A glutamine on a helix of the bacterial MmcQ-like protein, surrounded by charged and aromatic neighbours, lies directly beneath the CDR-H3 loop of the antibody Fv we start from. The structures and binding effects here all come from a model, and none is an experimental result.

Target: MNTQQAKDLCNSFPAAVEALHGPPSNILTYTVGGKHFAWFKTSEPEQWRFSFRATPERFLELTGMPGVKPARFMARYHWVTIVNVRAFPEDYLRELVQWSYERALASLSKTRQRALLAAIQA

Starting Fv: VH: EVQLVESGGGLVQPGGSLRLSCAASGFTISDYAMHWVRQAPGKGLEWVASIDLNYGNTYYADSVKGRFTISADTSKNTAYLQMNSLRAEDTAVYYCARNLGKYFPLFYFYYWGQGTLVTVSS VL: DIQMTQSPSSLSASVGDRVTITCRASQSSYGSLAWYQQKPGKAPKLLIYSDSLLISGVPSRFSGSRSGTDFTLTISSLQPEDFATYYCQQSSSYPKYYVTFGQGTKVEIK

Here is the predicted structure of the unmutated complex.
Amino acid sequence: MNTQQAKDLCNSFPAAVEALHGPPSNILTYTVGGKHFAWFKTSEPEQWRFSFRATPERFLELTGMPGVKPARFMARYHWVTIVNVRAFPEDYLRELVQWSYERALASLSKTRQRALLAAIQA
Amino acid sequence: EVQLVESGGGLVQPGGSLRLSCAASGFTISDYAMHWVRQAPGKGLEWVASIDLNYGNTYYADSVKGRFTISADTSKNTAYLQMNSLRAEDTAVYYCARNLGKYFPLFYFYYWGQGTLVTVSS
Amino acid sequence: DIQMTQSPSSLSASVGDRVTITCRASQSSYGSLAWYQQKPGKAPKLLIYSDSLLISGVPSRFSGSRSGTDFTLTISSLQPEDFATYYCQQSSSYPKYYVTFGQGTKVEIK
């Protein structure tokens, strides 16, 4: 999957919101209900590196793979960074990003979860 | 309302072939992943095959790989399971299922049909 | 491949009881878990997905949780309509796509 396809994946989730942030972060973020589930770096030298949350167990496995690093400043929360999405297995990337989205959804209040779940299941 | 109706089950000899159909209404199958899940009499659930029409991918359980083929005809809004080289252990009720959401690549079987019985015996 | 070991295989309980069903994954590298309810002669019904997310219309007495490779379905106060067989289900796409169910837990009236 290329960078644009990974952006399309993030935007495909119900109620996903894309937002561009300038300095100092220089990131393109994806949220659901205000909770982050993925972002891209938008500036050099790390432009288009892709980050999302993993389980503690998957964090260890993923960061041992070529082209996968602990996310800067977010490693203790089990965020990982894919250096080049084109070099990463596509079906696995879809699974991992979906899981990150689902964890963001699960962190919302039960009232907000029920409202969004009704929209997803419609 | 969403509805799935399986057909094509019956009695067949070992080594025979059978084609199951899953007629969908209330949604467009090209927007979702479609699944086959089977249950042997008195036994648990076993995933058989999946097709993701958005991304054009097919997936099979090891127990059926090379023998079964999942497909769809979007003009008829119908999914199919072609079962070849049938064995006694393939005897089960075969359920068709739709995935929970349009762009959820992790498989959650939300809508189910009534099932169709396949009996493989000499 | 990840195996899901579901326990207990059956249990007897009374209306109003707290019921706990556990699934254990054989490996820690899998994704997320779903829970299904099935009544005799009927198709399964999805209750919970992604460990803890409740399907719309499922009563709030159902809850799911995860601790490492142990997943728990809890029914806080068992009702007459809850006597059924329950299955856990995982899916994973790496290194290949596969889906596995637990063996099932039959919840029977005491």

That glutamine is Q98. Numbering runs sequentially along each chain. Antibody residues are labelled heavy-chain or light-chain, and the rest belong to the target. Each candidate is built on, and compared with, the template, meaning the best design so far.

The first candidate combines heavy-chain F104W with light-chain Y30F and is a better predicted binder. In CDR-H3, the tryptophan keeps the phenylalanine's contacts with F13 and Q98 but gives up P14, Y101 and I120. In CDR-L1, the hydrogen bond to R58 survives because it uses the antibody's backbone. These contacts don't explain the gain, but both swaps enter the template.

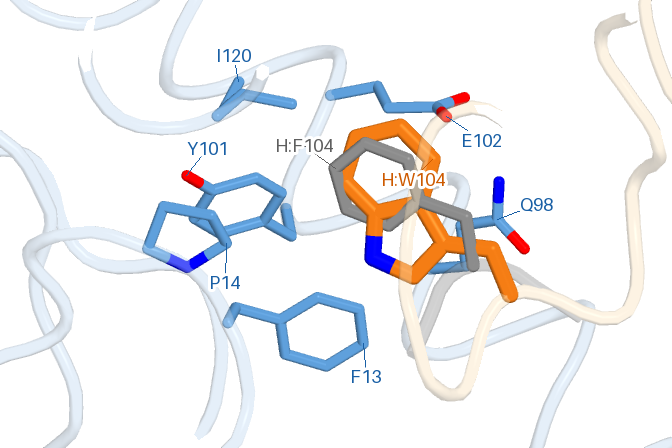
Heavy-chain F104W near F13, Q98 and I120, with the old side chain gray, the new one orange and target residues blue. Here and below, any dashes link polar atoms that lie close in one sampled model; only those that persist from model to model count as bonds in the text.

With heavy-chain D52F, Y55R and P105L plus light-chain S50Y, the modelled interface deteriorates. In CDR-H2, phenylalanine loses the aspartate's salt bridge to R94, while arginine reaches E90 and D91 but puts a positive charge beside R94. The leucine lies against D91 and R94 and forms a backbone hydrogen bond to Q98. In CDR-L2, tyrosine trades the serine's hydrogen bonds to E102 and R103 for nonpolar contact. The lost polar partnerships may outweigh the new ones.

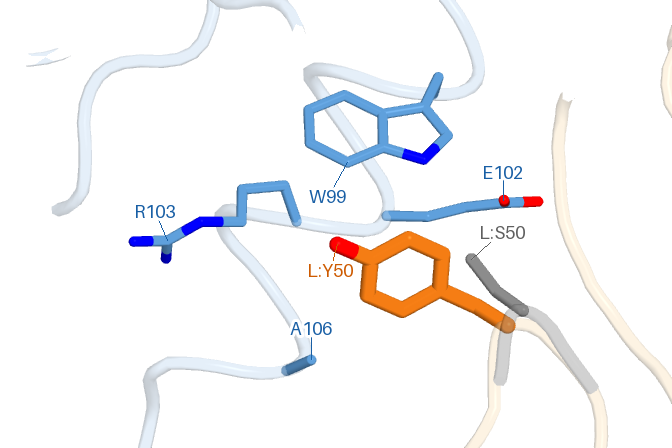
Light-chain S50Y beside W99, E102, R103 and A106.

Heavy-chain N54D, W104L, L106T and Y108V together make a candidate far less likely to bind, by the model. Heavy-chain position 54 has no steady contact either way, so the cause probably lies in CDR-H3. Leucine only grazes F13 and Q98, threonine loses E95 and the backbone hydrogen bond to Q98, and valine drops the tyrosine's hydrogen bond to E102.

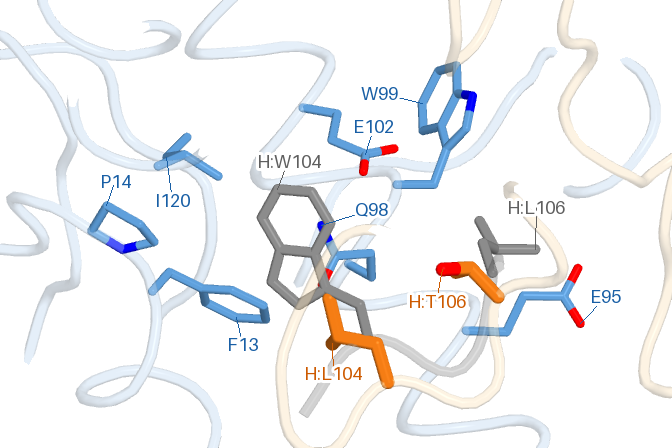
Heavy-chain W104L and L106T with F13, E95, Q98 and E102.

Heavy-chain Y32L with light-chain Y49W comes out behind in the prediction. The CDR-H1 tyrosine was only brushing A122, and leucine makes no steady contact. The framework tryptophan keeps L117 and adds E102 and L105, but heavy-chain P105 and L106 slip off E95. Extra bulk in one place may unseat the loop nearby.

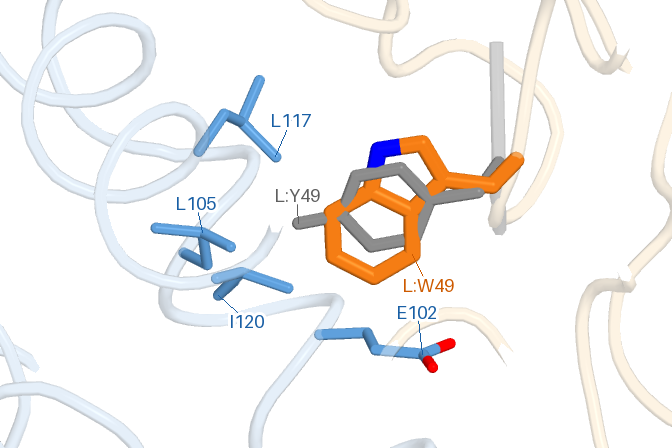
Light-chain Y49W among E102, L105 and L117.

Pairing heavy-chain Y55D with the reversal light-chain F30Y is predicted to be very damaging. The heavy-chain tyrosine lay against R94 and hydrogen-bonded to it. Aspartate, despite its complementary charge, makes no steady contact, perhaps because it is too short. The restored light-chain tyrosine keeps the backbone bond to R58 and adds contact with E57, so the lost ring at R94 is the more obvious suspect.

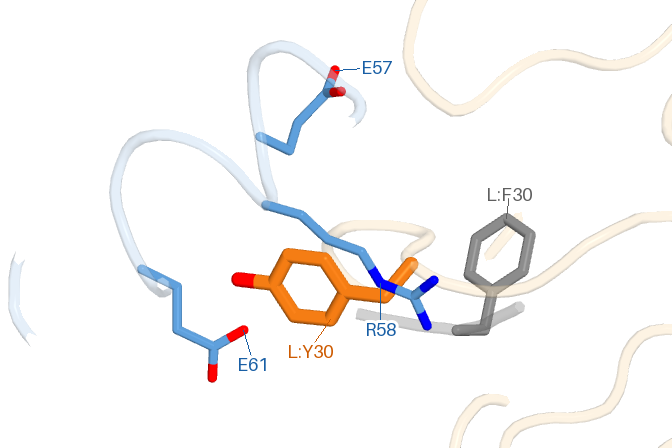
Light-chain F30Y next to E57, R58 and E61.

Heavy-chain Y32N and L100F give a poorer predicted binder. Asparagine loses the faint touch on A122, while the CDR-H3 phenylalanine reaches Q121 as well as the leucine's partner, I120. Heavy-chain P105 and L106 again leave E95. Both candidates that replace heavy-chain Y32 show this shift, so that tyrosine may help position the loop.

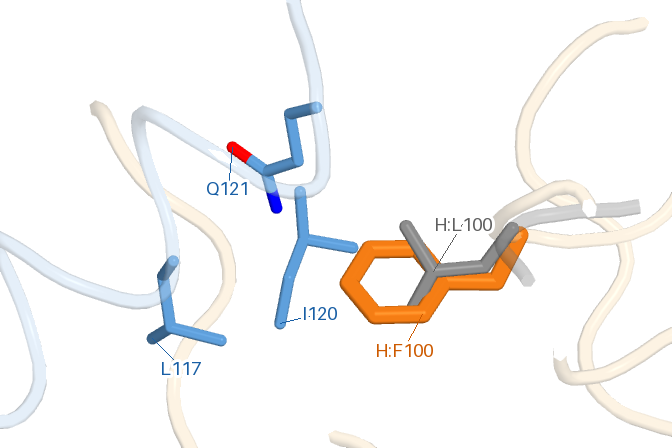
Heavy-chain L100F by L117, I120 and Q121.

Heavy-chain P105A, made alone, is predicted to be advantageous. Proline rested on R94 and E95. Alanine keeps R94 and gains a backbone hydrogen bond to Q98, plausibly because it has the amide hydrogen that proline lacks. Leucine made that bond too, in a losing combination, so the bond is no guarantee. Light-chain S28 and R66 also regain contact with E57, and the alanine joins the template.

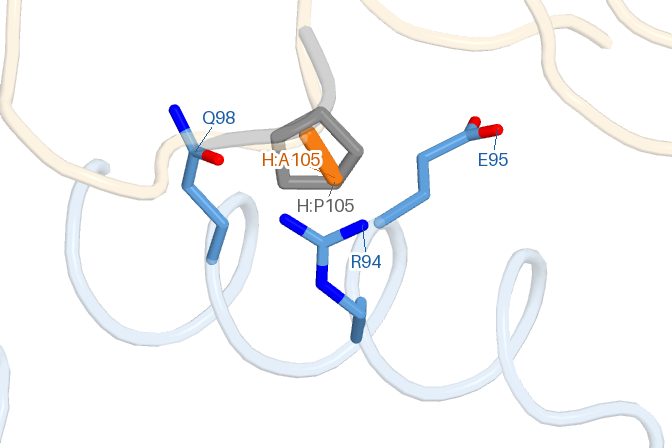
Heavy-chain P105A with R94, E95 and Q98.

With heavy-chain N57S, Y103A and L106I plus light-chain D51E, the modelled interface improves. The serine and alanine make no steady contact, giving up a light touch on D91 and a backbone hydrogen bond to R94, respectively. Isoleucine covers E95, Q98 and W99 as leucine did, and keeps the backbone bond to Q98. In CDR-L2, the longer glutamate preserves the salt bridge to R103 and adds a hydrogen bond to W99. That is a plausible source of the gain, though it is not tested alone. All four swaps carry forward.

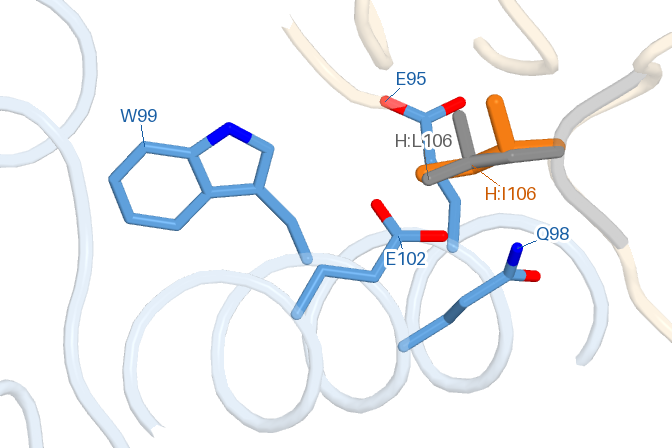
Heavy-chain L106I against E95, Q98 and W99.

Light-chain S50Q and S92N come out far behind in the prediction. Glutamine bonds to the backbone of W99 but loses the serine's hydrogen bonds to E102 and R103, and neighbouring light-chain E51 loses both W99 and R103. The CDR-L3 asparagine gains a hydrogen bond to R58, apparently too little to compensate. This polar cluster seems to suit a small side chain.

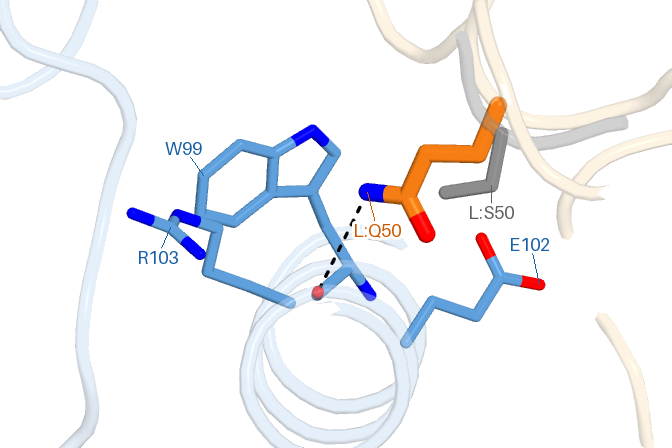
Light-chain S50Q near W99, E102 and R103.

Heavy-chain A105Q with light-chain S50Y is a much poorer predicted binder. The model cannot place the antibody reliably, so there are no new contacts to interpret. Both swaps enlarge small residues that sat close to the target, the alanine at R94, E95 and Q98 and the serine at E102 and R103. Crowding is a reasonable guess.

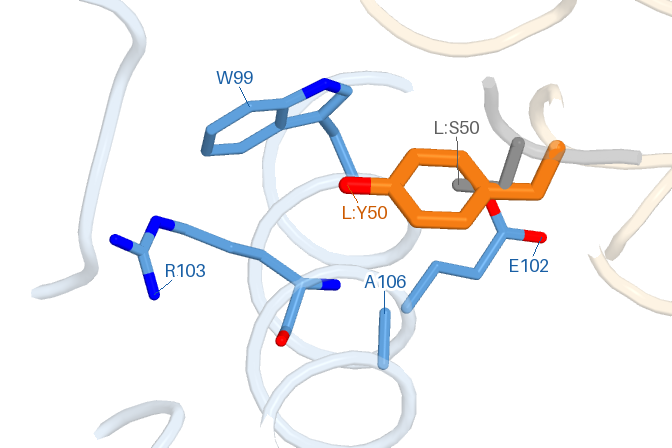
Light-chain S50Y with W99, E102, R103 and A106.

The candidate carrying heavy-chain I106K and light-chain S29R, S52T and S93R is much less likely to bind, by the model. Lysine keeps the isoleucine's contacts without gaining a salt bridge, and the threonine remains peripheral. The CDR-L1 arginine loses the serine's hydrogen bond to E61. The CDR-L3 arginine forms a salt bridge with D91, but sacrifices the serine's side-chain hydrogen bonds to D91 and E95 and sits close to R94. Positive charge seems a poor fit where the target's acids have basic neighbours.

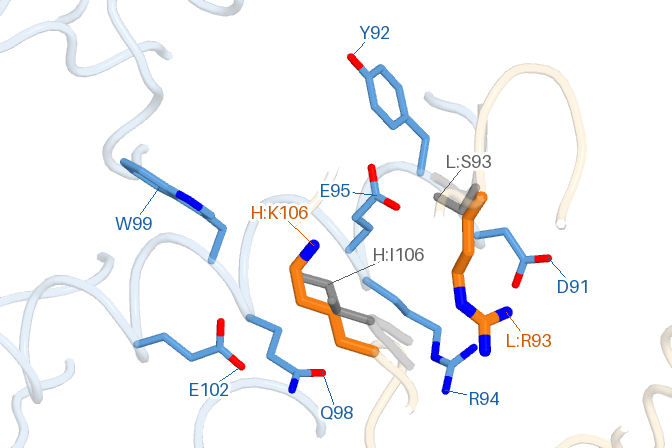
Heavy-chain I106K and light-chain S93R around D91, R94, E95 and Q98.

Under heavy-chain W104L, I106H and Y108K plus light-chain S29N, the modelled interface deteriorates sharply. Leucine leaves F13 and I120, histidine leaves E95 and W99, and both merely skim Q98. Lysine fails to replace the tyrosine's hold on E102, despite the opposite charges. Asparagine exchanges the hydrogen bond to E61 for a backbone bond to R58. Losing so much of the CDR-H3 surface at once probably explains the drop.

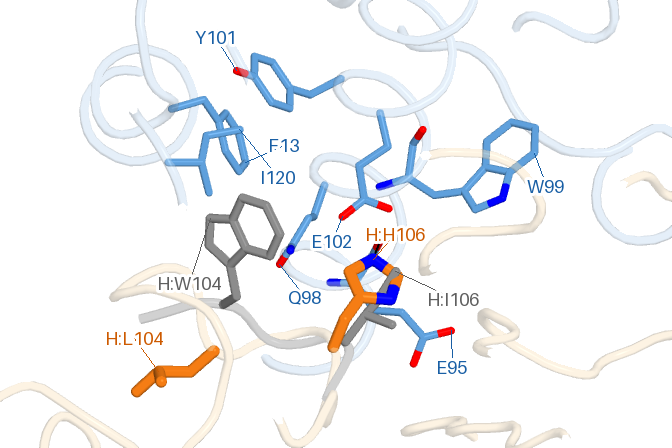
Heavy-chain W104L and I106H near F13, E95, Q98, W99 and I120.

Light-chain I55N alone is predicted to be damaging. This CDR-L2 isoleucine rested against Q121, and asparagine makes no steady contact. Heavy-chain Y32, L100 and W104 also lose A122, Q121 and I120, respectively. The hydrophobic side chain may help seat the end of the target's C-terminal helix against both chains.

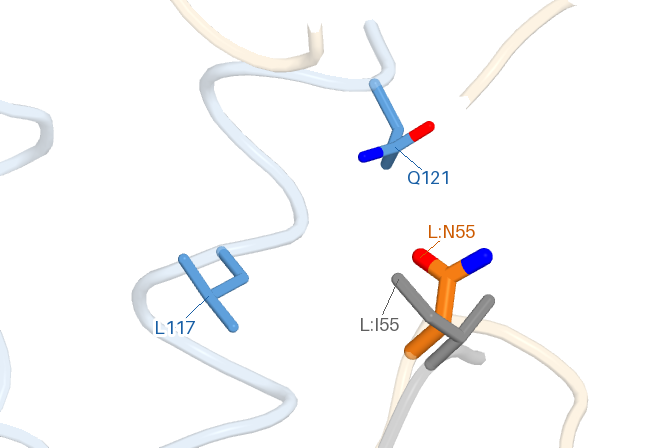
Light-chain I55N beside L117 and Q121.

Heavy-chain W104N with light-chain L54Q is predicted to be tolerated, about level with the template, which stays unchanged. The CDR-L2 position is marginal before and after. Asparagine loses F13 and I120 and hardly meets Q98, but heavy-chain A103 now reaches F13 and forms a backbone hydrogen bond to Q98. The loop apparently compensates, so the tryptophan's loss alone may not explain the earlier setbacks with leucine.

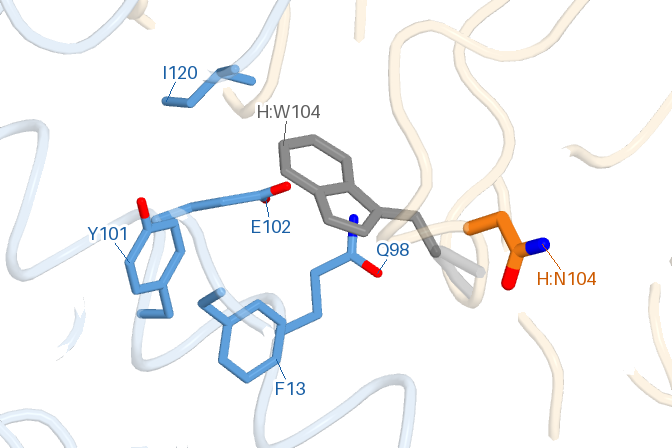
Heavy-chain W104N with F13, Q98 and I120.

The best design carries heavy-chain N57S, Y103A, F104W, P105A and L106I, and light-chain Y30F and D51E. It is a far better predicted binder than the start, with a confidently modelled interface.

Final Fv: VH: EVQLVESGGGLVQPGGSLRLSCAASGFTISDYAMHWVRQAPGKGLEWVASIDLNYGSTYYADSVKGRFTISADTSKNTAYLQMNSLRAEDTAVYYCARNLGKAWAIFYFYYWGQGTLVTVSS VL: DIQMTQSPSSLSASVGDRVTITCRASQSSFGSLAWYQQKPGKAPKLLIYSESLLISGVPSRFSGSRSGTDFTLTISSLQPEDFATYYCQQSSSYPKYYVTFGQGTKVEIK

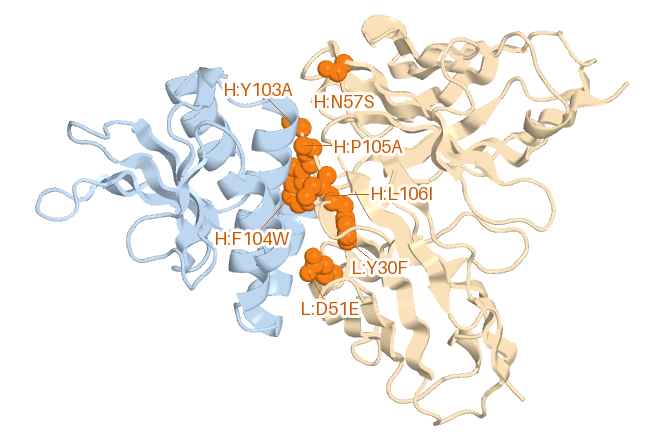
The final complex, with the target pale blue, the antibody pale orange and side chains that differ from the start as orange spheres.

The predictions favor a binder that follows the helix from D91 to R103 closely. At Q98, that means backbone hydrogen bonds from CDR-H3, with alanine at heavy-chain 105 and an aliphatic side chain at heavy-chain 106 covering E95 and W99. Heavy-chain 104 appears more flexible. Hydrophobic light-chain I55 suits Q121, and these single-position conclusions are firmest for heavy-chain 105 and light-chain 55, the only ones changed alone.

The combined swaps suggest keeping tyrosines at heavy-chain 55 and 108 for R94 and E102, and at heavy-chain 32 near A122. They also favor serines at light-chain 29, 50 and 93 for hydrogen bonds to E61, E102/R103 and D91/E95, and an acid at light-chain 51 for R103. The things to avoid are extra bulk at those serines, positive charge beside R94, and trading a well-seated ring for a charge that only looks complementary.